# An antibody Fv against Na(+)-translocating NADH-quinone reductase subunit B

The starting design was an antibody Fv that sat with all six CDR loops against its target, Na(+)-translocating NADH-quinone reductase subunit B from Paraglaciecola. All structures and binding effects here are model predictions, and experiments might show otherwise.

Target sequence, possibly a single domain: MFTYELQSVTTQKPDIEVVTVESHEMSLYILRLTIASRKGVVFDKQTKRPAVFRSTEHIREVLSECNVAYAELIHLSPYDEMIGNGKSERAMVLPLFI

Starting heavy (HC) and light (LC) variable domains: VH: QVQLVQSGAEVKKPGASVKVSCKASGYTSDEYFINWMRQAPGQGLEWMGWIFVLFGEPTYADKFQGRVTFTLDTSISTAYMELSRLRSDDTAVYYCARTGTAFTPKYTVKWGQGTLVTVSS VL: DVVMTQSPLSLPVTLGQPASISCRSSQSLLESFGVNYLHWYLQKPGQSPQLLIYLAEFRAWGVPDRFSGSGSGTDFTLKISRVEAEDVGVYYCMQELQTPHTFGQGTKLEIK

Numbering runs sequentially along each chain, and residues without an HC or LC label belong to the target. The chains met over the target's Gln46 to Arg54 stretch, where HC Trp50, HC Phe103 and LC Glu96 converged on Arg49. Each round mutated the incumbent, the best design so far, and was judged against it.

## The CDR1 loops

Round 1 changed HC Glu31 to Ser. The glutamate had rested against Met1 and formed a salt bridge with Arg32. Predicted affinity was lower, and the starting design stayed. The variant could not be placed reliably, so blaming the lost charge is only a guess.

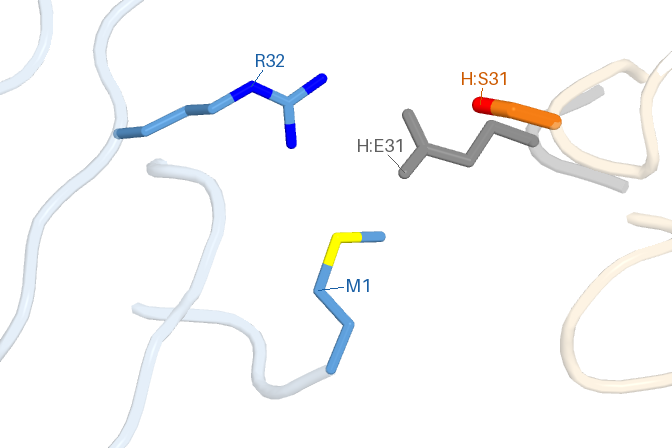
HC Glu31 to Ser near Met1 and Arg32, with the old side chain gray, the new one orange and target residues blue. In every panel, a dashed line is a polar contact in that particular model; the discussion ignores those that don't recur across predictions.

In round 2, LC Phe33 to Leu replaced a ring that lay among Leu6, Phe53, His58 and Val62. This variant was expected to be a stronger binder and became the incumbent. Leucine kept those partners except Val62, and LC Glu31 settled against Asp44. The largely hydrophobic patch may accommodate a compact, flexible side chain more easily than a ring.

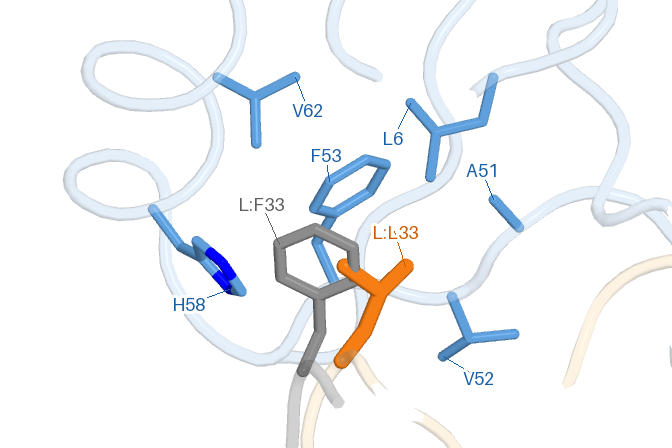
LC Phe33 to Leu among Leu6, Phe53, His58 and Val62.

Round 3 tried LC Tyr37 to Leu, where the tyrosine leaned on Thr47. Predicted affinity came out lower, so tyrosine was kept. Leucine still reached Thr47, although LC Glu31 no longer pressed against Asp44. The tyrosine's shape or hydroxyl probably supplied something leucine could not.

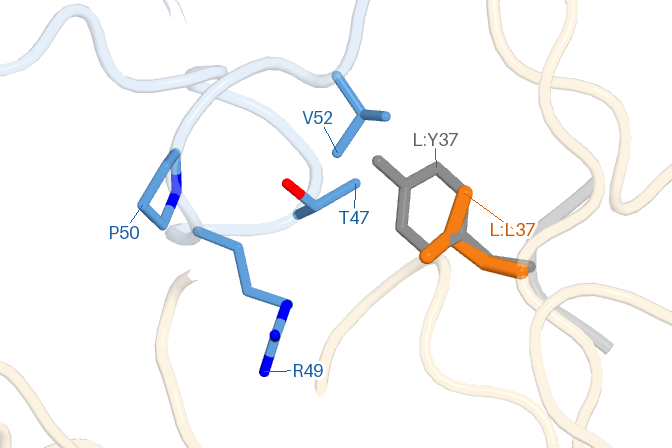
LC Tyr37 to Leu beside Thr47, Arg49, Pro50 and Val52.

Round 4 returned to the partner of Met1 and Arg32 with HC Glu31 to Val. The result was expected to be a weaker binder and was set aside. Valine made no lasting contact, suggesting that this position benefits from glutamate's reach and charge, both of which serine also lacks.

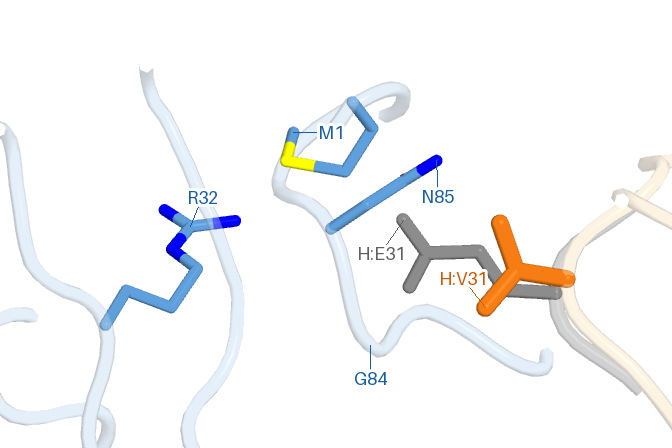
HC Glu31 to Val with Met1, Arg32, Gly84 and Asn85.

## CDR-L3 and CDR-L2

Round 5 combined LC Leu97 to Val with LC Thr99 to Asn. The leucine had lain against Gln46, while the threonine only grazed Lys48. Predicted affinity was about the same, and the incumbent stood. Neither new residue held a contact, and the pose shifted. Arg49 lost contacts with HC Trp50 and HC Gly100 but gained others with LC Tyr37 and LC Glu96, perhaps an even trade.

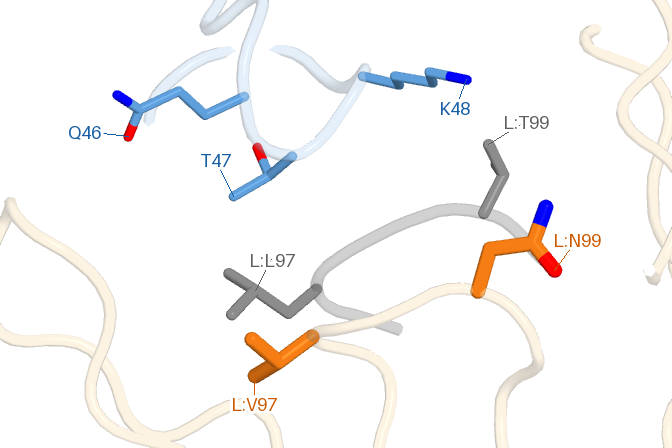
LC Leu97 to Val and LC Thr99 to Asn near Gln46, Thr47 and Lys48.

Round 6 paired LC Glu57 to Gln with LC Phe58 to Trp. The glutamate had formed a salt bridge with Arg54, and the phenylalanine had covered Leu28. The pair gave lower predicted affinity and was dropped. Glutamine only brushed Arg54, and tryptophan lay against Met26 instead of Leu28. Either change could have outweighed a new backbone hydrogen bond between LC Leu97 and Thr47.

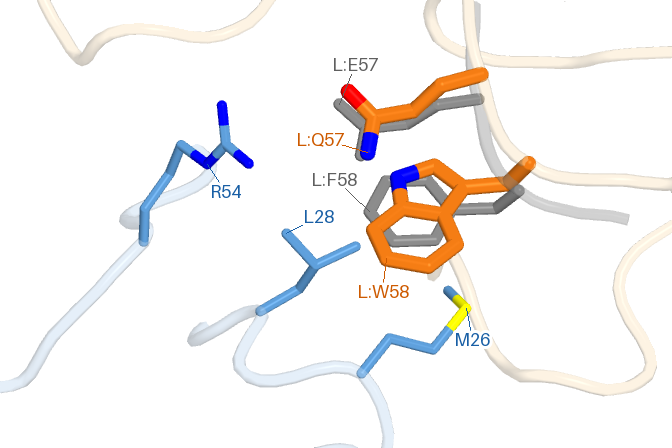
LC Glu57 to Gln and LC Phe58 to Trp with Met26, Leu28 and Arg54.

## The heavy-chain loops and the Arg54 flank

Round 7 introduced HC Phe33 to Ile and HC Phe52 to Tyr, whose original rings touched Arg49 and Phe43 respectively. Predicted affinity was higher, and both mutations were carried forward. Tyrosine kept the Phe43 contact and added a hydrogen bond to the Lys48 backbone. Isoleucine scarcely reached Arg49, but that arginine gained hydrogen bonds with HC Tyr107 and the backbone of HC Thr101. These bonds may have more than repaid the loss of HC Glu31's salt bridge in this model, though neither mutation can be credited alone.

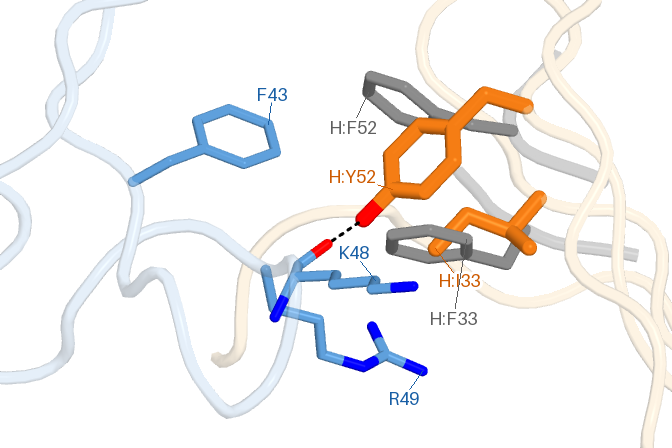
HC Phe33 to Ile and HC Phe52 to Tyr around Phe43, Lys48 and Arg49.

Round 8 made HC Tyr27 to Phe, at a position with no persistent target contact. Predicted affinity was essentially unchanged, and the mutation was not kept. Phenylalanine also stayed clear of the target, which presumably made the hydroxyl irrelevant to binding.

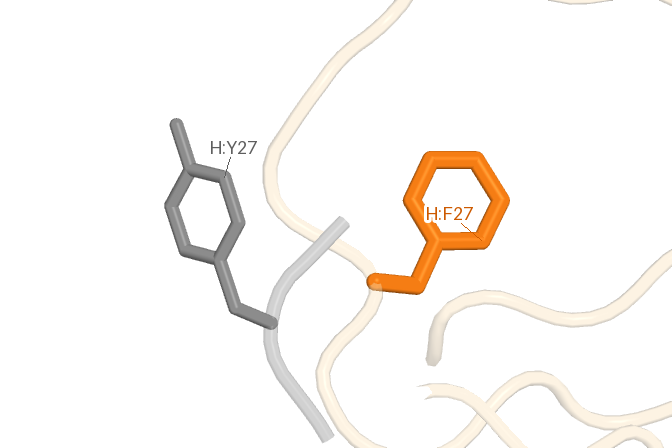
HC Tyr27 to Phe, with the old binder laid onto the new pose and no target residue near enough to draw.

Round 9 coupled HC Tyr52 to Asp with LC Glu57 to Phe. The tyrosine had engaged Phe43 and the Lys48 backbone, and the glutamate had paired with Arg54. Expected to be a weaker binder, this variant was discarded. Aspartate found no steady partner, phenylalanine merely skimmed Arg54, and Arg49 lost hydrogen bonds with HC Thr99 and HC Tyr107. Both variants that removed the LC Glu57 charge had lower predicted affinity, but each carried a second mutation, so that charge's role remained uncertain.

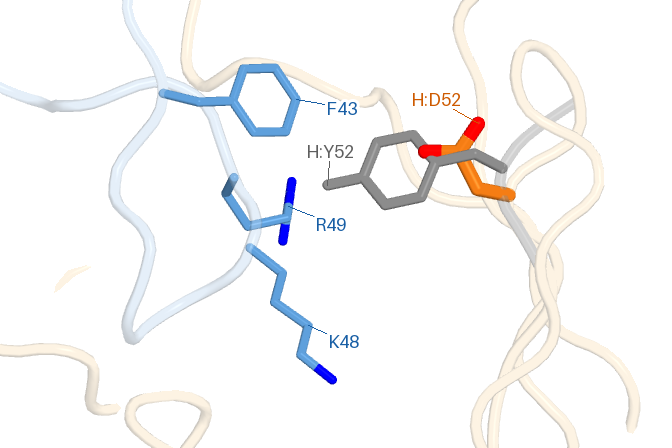
HC Tyr52 to Asp beside Phe43, Lys48 and Arg49.

In round 10, HC Ala102 to Val enlarged a side chain resting on Pro50. Predicted affinity stayed about level, and alanine remained. Valine touched Ile30 as well as Pro50, so the site apparently had room for extra bulk without rewarding it.

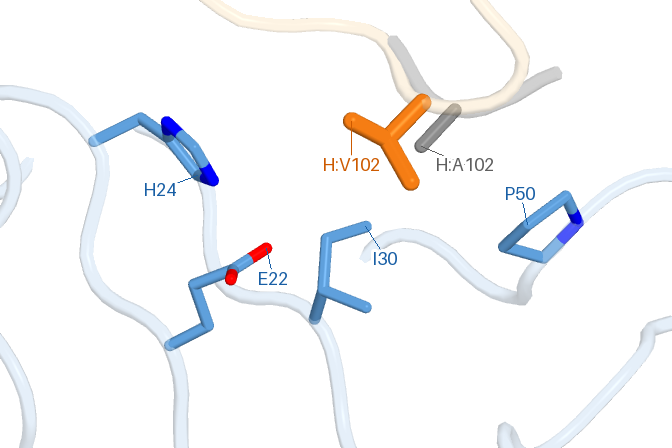
HC Ala102 to Val among Glu22, His24, Ile30 and Pro50.

## The light chain along Asp44 to Phe53

Round 11 tested LC Tyr37 to Phe, removing the hydroxyl from the ring against Thr47. Predicted affinity was lower, and the incumbent held. The ring still met Thr47, while elsewhere HC Thr99 lost its hydrogen bond to Arg49. Together with the leucine variant, this pointed to a role for the hydroxyl, although the contacts did not reveal one.

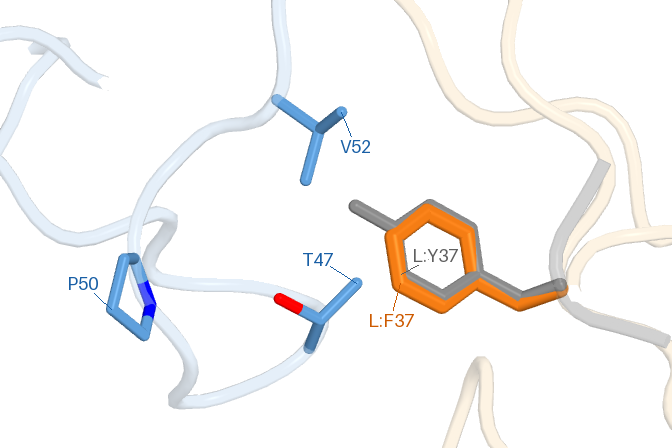
LC Tyr37 to Phe near Thr47, Pro50 and Val52.

Round 12 changed LC Glu31 to Ser, where the glutamate had sat close to Asp44. The variant was expected to be a stronger binder and took over as incumbent. Serine touched Gln46 only lightly, and LC Leu33 gained contact with Ala51. Relief of repulsion between two carboxylates was the likeliest reason. The HC Thr99 bond to Arg49 disappeared here too, making its loss a poor explanation for round 11.

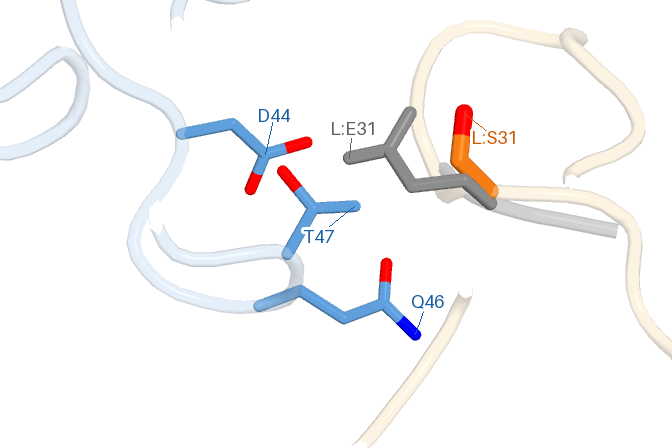
LC Glu31 to Ser beside Asp44, Gln46 and Thr47.

Round 13 made LC Leu33 to Asn, at a side chain surrounded by Leu6, Ala51, Val52, Phe53 and His58. With predicted affinity lower, leucine was retained. Asparagine hydrogen-bonded to the Val52 backbone and still met Phe53 and His58, but gave up Leu6 and Ala51. The new bond probably could not pay for burying an amide in this greasy patch.

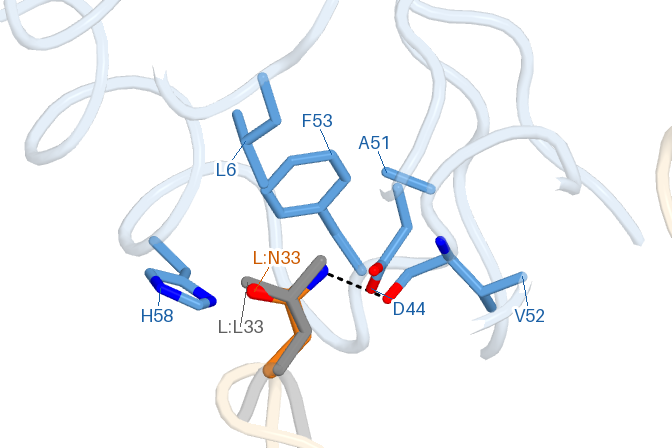
LC Leu33 to Asn among Leu6, Ala51, Val52, Phe53 and His58.

In round 14, LC Glu96 to Asp shortened the acid that lay along Arg49 and paired with its charge. Predicted affinity hardly moved, and glutamate stayed. Aspartate preserved the salt bridge and added a backbone hydrogen bond to Arg49, while CDR-H3 lost contacts with that arginine. Either acid seemed able to serve.

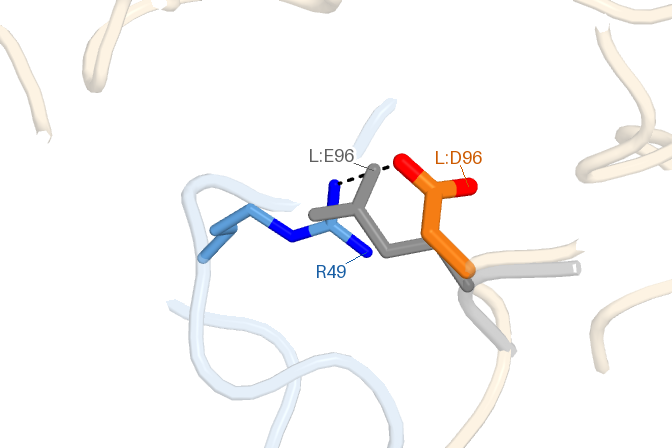
LC Glu96 to Asp against Arg49.

Round 15 tried LC Ser31 to Val, where serine had just reached Gln46. The outcome was lower predicted affinity, so serine was kept. Valine made glancing contact with Asp44 and Gln46, and LC Phe58 lost contact with Ser27, although HC Thr104 gained contacts with His24. A branched hydrophobe plausibly suited this polar spot less well than a small hydroxyl.

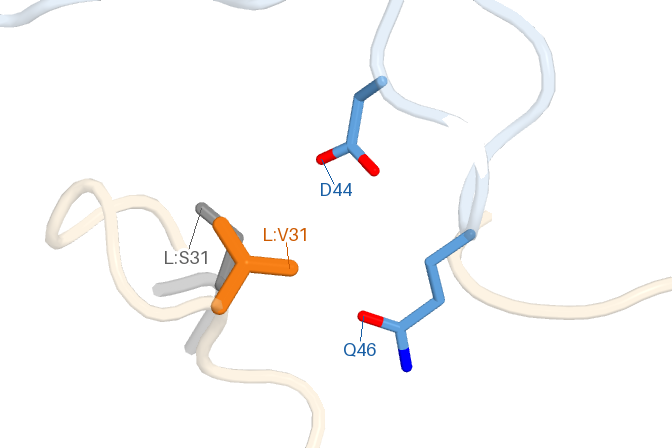
LC Ser31 to Val near Asp44 and Gln46.

## The whole interface

The best design was the round 12 variant, carrying HC Phe33 to Ile, HC Phe52 to Tyr, LC Glu31 to Ser and LC Phe33 to Leu. Its predicted affinity was far higher than that of the starting design. Its interface was modelled confidently and included the salt bridge from HC Glu31 to Arg32.

Its sequence: VH: QVQLVQSGAEVKKPGASVKVSCKASGYTSDEYIINWMRQAPGQGLEWMGWIYVLFGEPTYADKFQGRVTFTLDTSISTAYMELSRLRSDDTAVYYCARTGTAFTPKYTVKWGQGTLVTVSS VL: DVVMTQSPLSLPVTLGQPASISCRSSQSLLSSLGVNYLHWYLQKPGQSPQLLIYLAEFRAWGVPDRFSGSGSGTDFTLKISRVEAEDVGVYYCMQELQTPHTFGQGTKLEIK

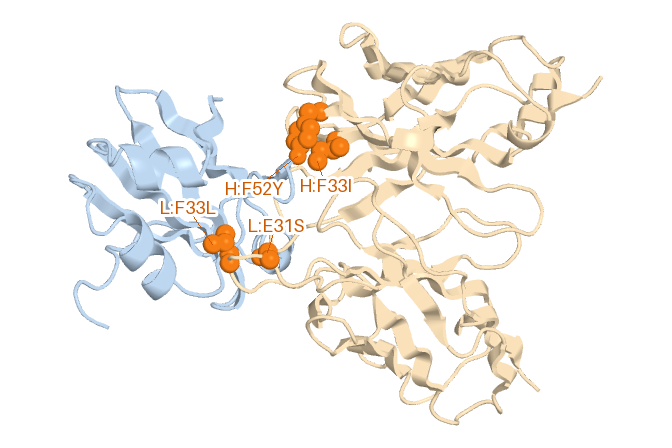
The final complex, with the target pale blue, the binder pale orange and side chains that differ from the start as orange spheres.

The predictions favored a binder that surrounds Arg49 with HC Trp50, CDR-H3 and an acid of either length at LC position 96. They preferred leucine at LC position 33 for the patch around Leu6 and Phe53, a small, neutral, polar residue at LC position 31 near Asp44, tyrosine at LC position 37, and glutamate at HC position 31 facing Arg32. Support for HC Tyr52 with HC Ile33, and for keeping LC Glu57 and LC Phe58, came only from paired mutations.

They disfavored glutamate or valine beside Asp44, phenylalanine or asparagine in the hydrophobic patch, loss of the LC Tyr37 hydroxyl, and short, uncharged side chains opposite Arg32.